# Nanobody replacements against YajD

The target was the putative HNH nuclease YajD.

Target sequence: MSYHSKHRQQVHECGEPLCHAIVPISERYCAKHQSQHEAEWQAKKDAYHKSKLARAIKAQQAKQYDQTERDPESVAFYHSKQWQAVRDYVYARDLATCQSCGNVVQDRKIIDHIIPRRLCSPQEALDSANLWTLCYRCHYRKTKLEQIISQQPSGDNKLKHLGKKWWTKVLKEKKQ

Starting nanobody (VHH) binder, numbered sequentially along the chain: EVQLVESGGGLVQAGGSLRLSCVASGITVSTALLAWYRQPPGNERDWVATIFGDRTGYADSVKGRFTVSRDNAKNTLYLQMNSLEPEDTATYYCWDLLRRIWGQGTLVTVSS

All structures and binding effects described here were predicted by computation, not measured.

Trial 1. D54S and T56I were made in the binder's CDR2, where D54 had no steady target contact and T56 grazed target L95. The pair left the predicted hold on the target about as it was in the starting design, which remained the reference. The pose shifted, but S54 found no steady partner and I56 still only grazed L95, suggesting that both positions were peripheral.

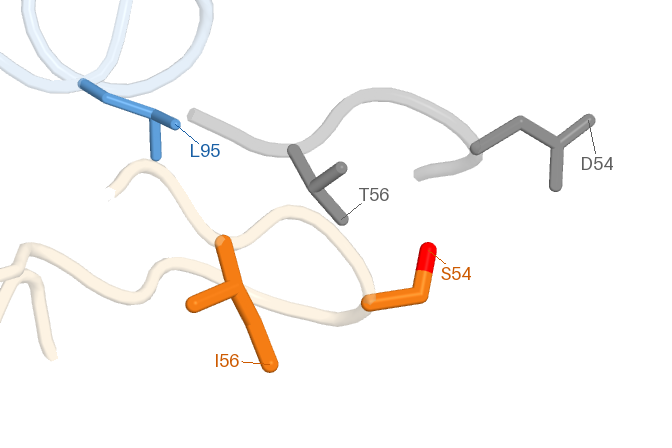
D54S and T56I near target L95, with old side chains gray, new ones orange and target residues blue. Here and below, any dashes link polar atoms that lie close in one sampled model; some don't hold up in repeat predictions, and the text doesn't count them.

Trial 2. L33V shortened a CDR1 leucine that lay against target Y91 and A92, while L98W enlarged a CDR3 leucine touching target D88, Y91 and K109. Compared with the reference, the variant showed a large loss of predicted affinity. No reliable pose emerged. Lost packing or crowding could have been responsible, but the replacements were not separated.

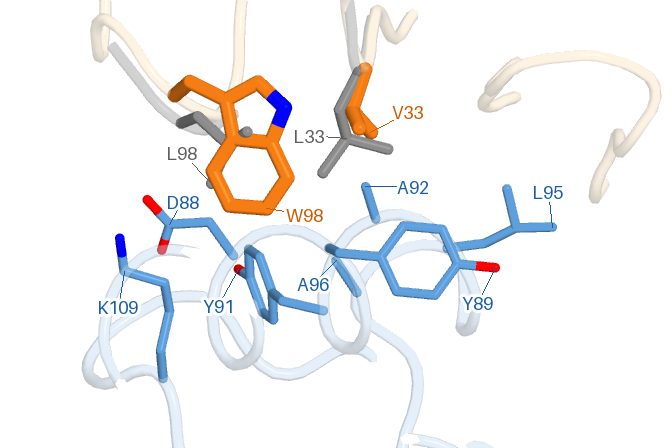
L33V and L98W laid onto the reference pose, near target D88, Y91, A92 and K109.

Trial 3. L33E put an acid in place of the leucine on target Y91 and A92, and G57K replaced a CDR2 glycine that brushed target L95. Predicted binding favored the reference by a wide margin. The variant could not be placed with confidence. Burying a carboxylate against nonpolar groups was a plausible cost, though this trial alone could not assign blame.

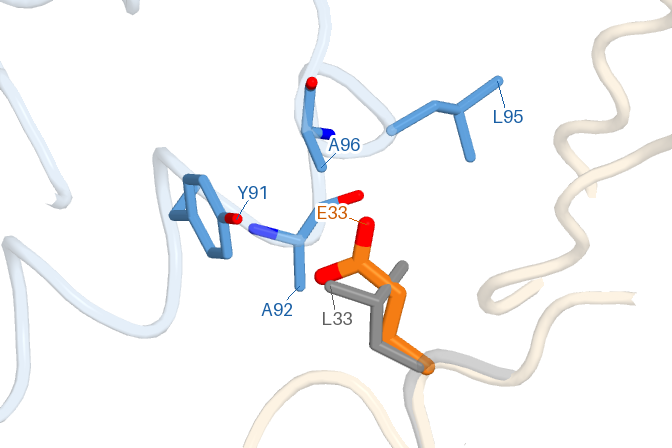
L33E laid onto the reference pose, near target Y91, A92, L95 and A96.

Trial 4. G57K was made alone, at the glycine that brushed target L95. It left the modelled hold tighter than that of the reference. In a shifted pose, K57 rested against target T97, so its long side chain probably added packing that glycine could not offer. This also pointed to L33E as the liability in trial 3. The G57K design became the reference.

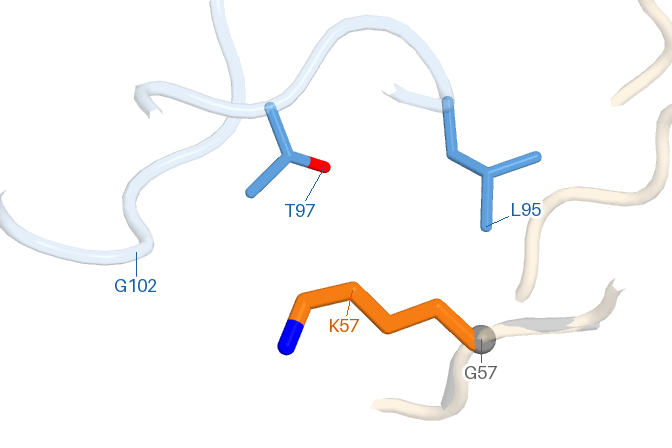
G57K near target L95, T97 and G102, with the old binder laid onto the new pose.

Trial 5. L33Q replaced the leucine that now touched target Y91, A92 and L95. Relative to the reference, the binder showed a steep drop in predicted affinity. It had no dependable pose. Because glutamine is neutral, the result suggested that a polar group suited this hydrophobic patch poorly even without a charge.

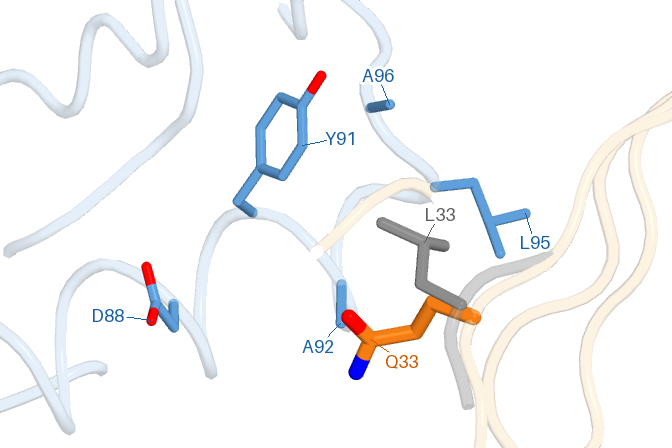
L33Q laid onto the reference pose, near target Y91, A92 and L95.

Trial 6. L97N and L98Y changed neighboring CDR3 leucines. L97 lightly touched target Y91 and A96, while L98 sat against target D88 and Y91. The computed advantage went heavily to the reference. With no trustworthy pose, contacts could not show whether the polar asparagine, the bulky tyrosine or both were responsible.

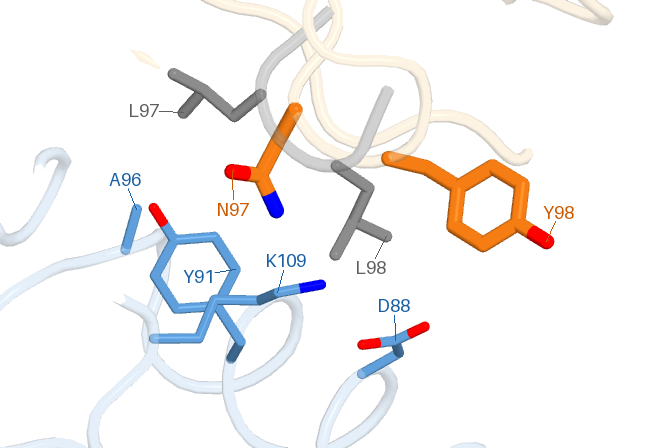
L97N and L98Y laid onto the reference pose, near target D88, Y91, A96 and K109.

Trial 7. L98Y alone replaced the leucine on target D88 and Y91. It left the predicted hold far looser than in the reference. Y98 hydrogen-bonded to the backbone of target D88 and touched D88, A92 and K109, but no longer Y91. As the pose shifted, binder R100 gained a hydrogen bond to the target D107 backbone, and binder R55 lost its packing against target R93. The ring probably disturbed a fit worth more than the added bonds.

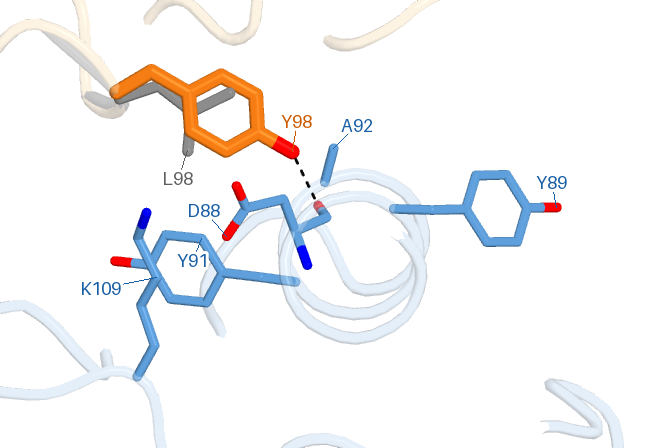
L98Y near target D88, Y91, A92 and K109, with the old binder laid onto the new pose.

Trial 8. L33V alone shortened the side chain touching target Y91, A92 and L95. Compared with the reference, this binder showed a large loss of computed affinity. No convincing pose was found. Valine is nonpolar, so the position apparently needed reach as well as hydrophobicity. L33V could thus have accounted for trial 2, leaving the effect of L98W unknown.

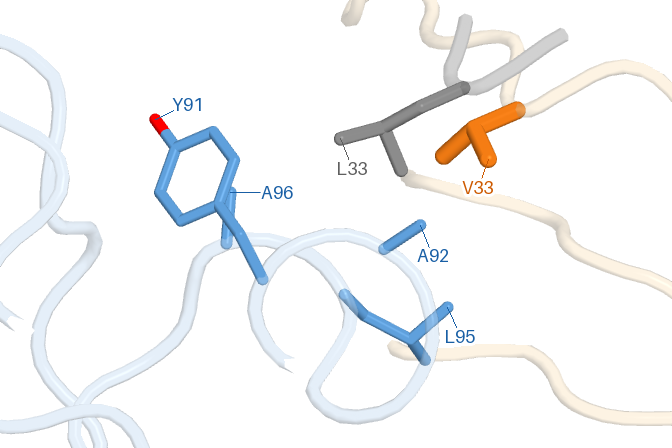
L33V beside target Y91, A92, L95 and A96.

Trial 9. L97F and R100D were combined in CDR3. L97 had only grazed target Y91 and A96, and R100 had hydrogen-bonded to the backbone of target Q106. In predicted binding, the variant had the advantage over the reference. The pose shifted, and F97 lay against target Y91, A96, V104 and Q106, while D100 merely brushed target Y48 and R55. Binder W95 gained packing against target Q106, and the binder's own R55 lost it against target R93. The phenyl ring bridging helix and loop was the likelier source of the gain, although it was not tested alone. Both replacements entered the reference.

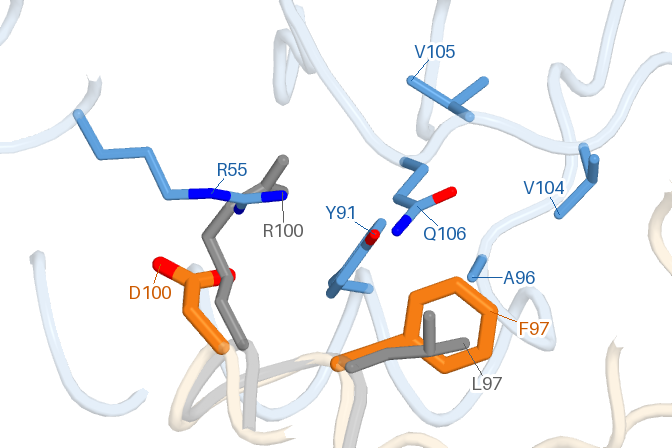
L97F and R100D with target R55, Y91, A96, V104 and Q106, the old binder laid onto the new pose.

Trial 10. L33I altered the leucine on target Y91, A92 and L95, and D100F replaced the aspartate that brushed target Y48 and R55. Together they left the expected hold about as it was, and the reference was kept. I33 touched target A92, L95 and A96, and F100 lay along target D107, R108 and K109. Binder L98 gained a backbone hydrogen bond to target K109 but lost contact with Y91. Isoleucine may have been tolerated because it matches leucine in size and hydrophobicity, or F100 may have offset a cost.

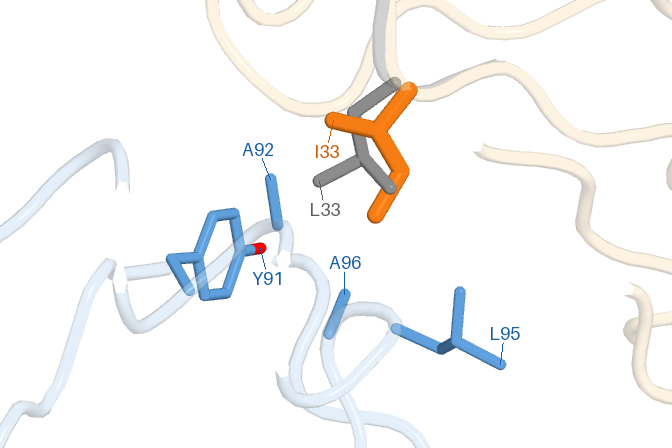
L33I beside target Y91, A92, L95 and A96.

Trial 11. L33R was paired with R55V in CDR2. L33 had touched target Y91, A92 and L95, while binder R55 had hydrogen-bonded to the target R93 backbone and leaned on L95. Against the reference, the variant showed a severe loss of predicted affinity. Its pose was uncertain. A charge in the hydrophobic patch was a likely cause, and removing the arginine's hydrogen bond may have added to it.

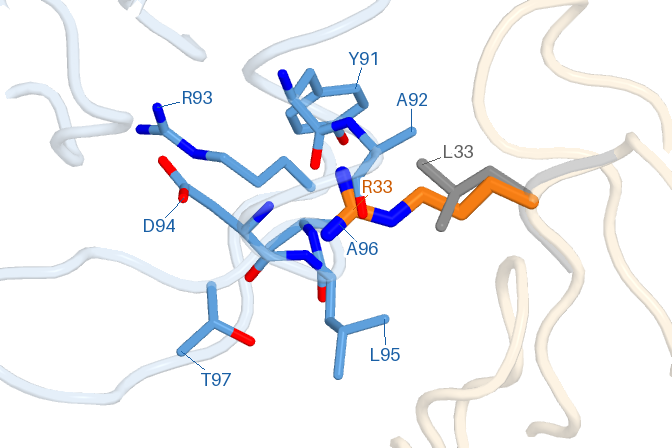
L33R laid onto the reference pose, near target Y91, A92, R93 and L95.

Trial 12. W95Y and F97R changed two CDR3 aromatics. W95 had rested on target Q106, and F97 on target Y91, A96, V104 and Q106. Modelled binding strongly favored the reference. In a shifted pose, Y95 had no steady contact. R97 still touched target Y91 and A96 and hydrogen-bonded to Y91 and the V105 backbone, but binder framework residue Y37 lost its hydrogen bond and packing with target Q106. The new polar bonds apparently could not make up for the contacts lost around Q106.

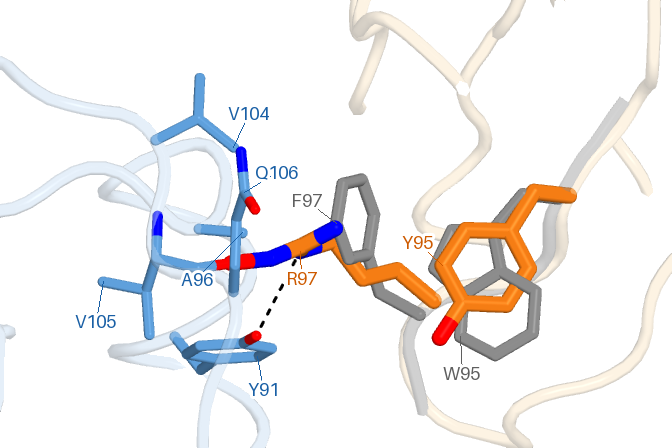
W95Y and F97R near target Y91, A96, V104, V105 and Q106, with the old binder laid onto the new pose.

Trial 13. F52Q and R55A were made in CDR2, where F52 touched target A92, and R55 touched target L95 and bonded to the R93 backbone. They left the predicted hold looser than that of the reference. The pose shifted, with Q52 still against A92 and A55 against L95, but the hydrogen bond was gone. Losing that bond, the aromatic surface or both probably explained the decline.

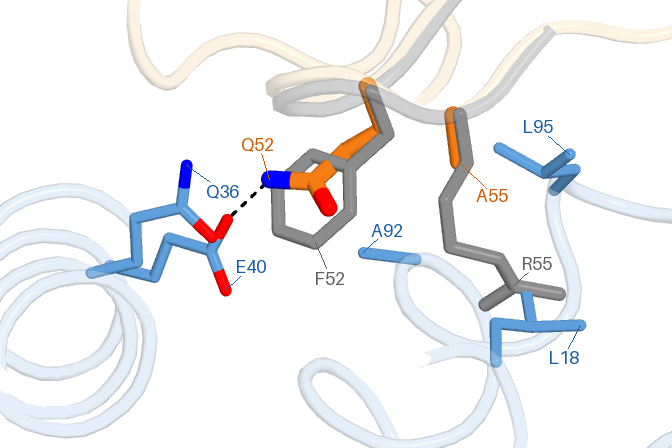
F52Q and R55A with target residues including A92 and L95, the old binder laid onto the new pose.

Trial 14. F52Y added a hydroxyl to the ring on target A92, and D100R restored arginine where aspartate had brushed target Y48 and R55. Compared with the reference, the binder showed a gain in predicted affinity. In a shifted pose, Y52 kept the A92 contact, while R100 hydrogen-bonded to the backbone of target Q106 and D107 and lay against D107. Those bonds offered the clearer explanation, though neither replacement was isolated. Both were carried into the reference.

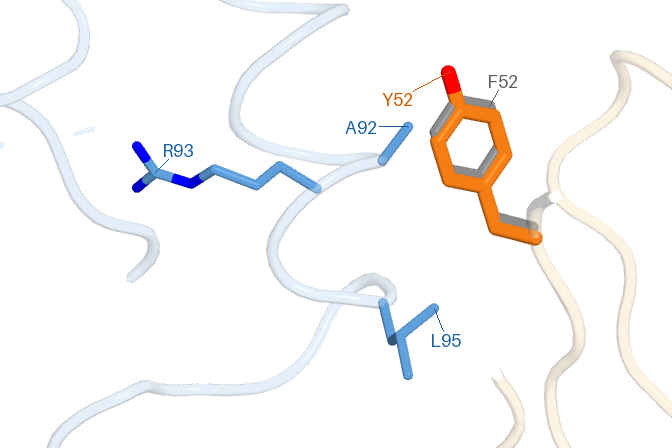
F52Y beside target A92, R93 and L95.

Trial 15. R55W replaced the binder arginine that bonded to the target R93 backbone and touched R93 and L95, while W95D replaced the tryptophan on target Q106. The predicted advantage lay overwhelmingly with the reference. The variant had no reliable pose, so the lost arginine bond and the exchange of a broad ring for a small acid both remained possible causes.

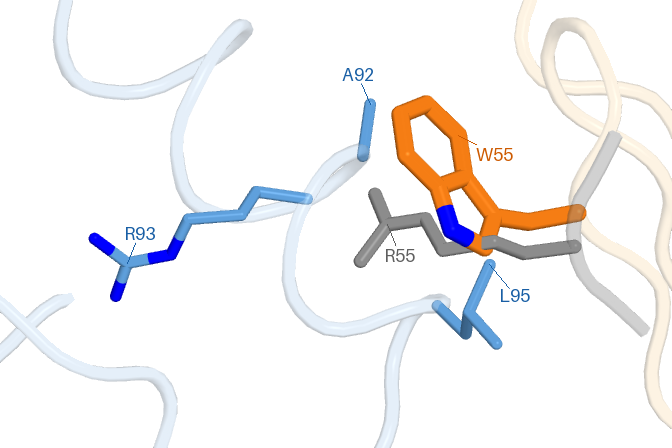
R55W beside target A92, R93 and L95.

Trial 16. F97T removed the binder ring spanning target Y91, A96, V104 and Q106. It left the computed hold far looser than in the reference. The threonine touched only Y91. In the shifted pose, binder R100 lost its bond to target D107, binder W102 lost contact with target Q106, and binder R55 came near the like charge of target R93. The ring therefore seemed both to supply packing and to steady neighboring contacts.

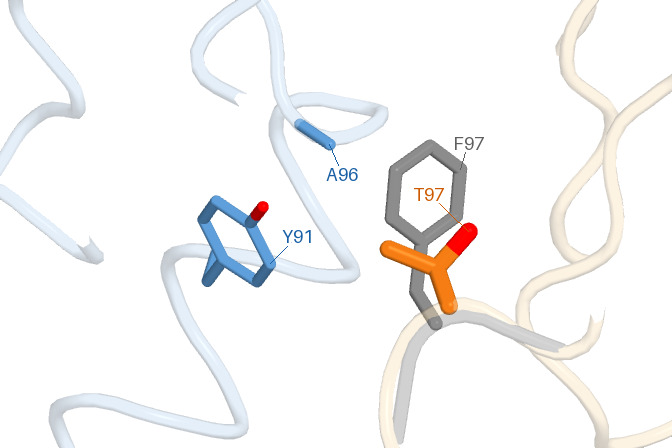
F97T near target Y91 and A96, with the old binder laid onto the new pose.

The best design came from trial 14 and was predicted to bind far better than the start. It carried F52Y, G57K and L97F, with position 100 back to arginine, and its interface was modelled with confidence.

Final sequence: EVQLVESGGGLVQAGGSLRLSCVASGITVSTALLAWYRQPPGNERDWVATIYGDRTKYADSVKGRFTVSRDNAKNTLYLQMNSLEPEDTATYYCWDFLRRIWGQGTLVTVSS

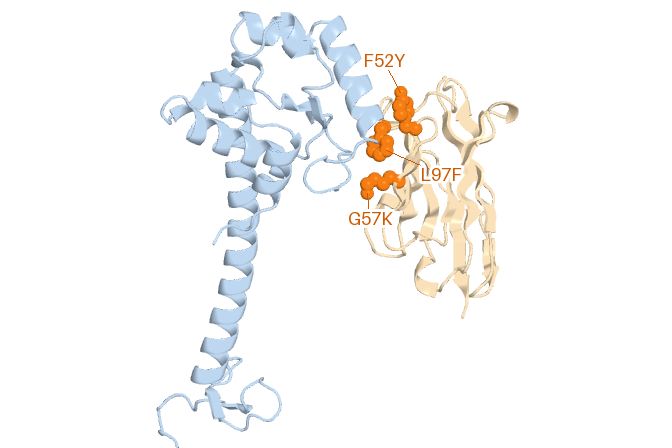
The final complex, with the target pale blue, the binder pale orange and the F52Y, G57K and L97F side chains as orange spheres.

The predictions favored a binder covering both the target's helical D88, Y91, A92 and R93 and its loop residues from L95 to D107. At the center, they favored leucine at binder positions 33 and 98 and phenylalanine at 97, all against target Y91. Binder Y37, W95, F97 and W102 surrounded target Q106 with aromatics, while binder W47 and T50 met target V104 and L95, respectively. Around this core, the preferred design had arginines at 55 and 100 bonding to the target backbone, lysine at 57 reaching target T97, and an aromatic at 52 against target A92.

The predictions argued against shorter, polar or charged side chains at 33, tyrosine at 98 and threonine at 97. Replacing binder W95 or R55 also looked unfavorable, though only paired replacements tested them. New hydrogen bonds did not rescue predicted binding in the L98Y or W95Y/F97R variants, where central packing was lost.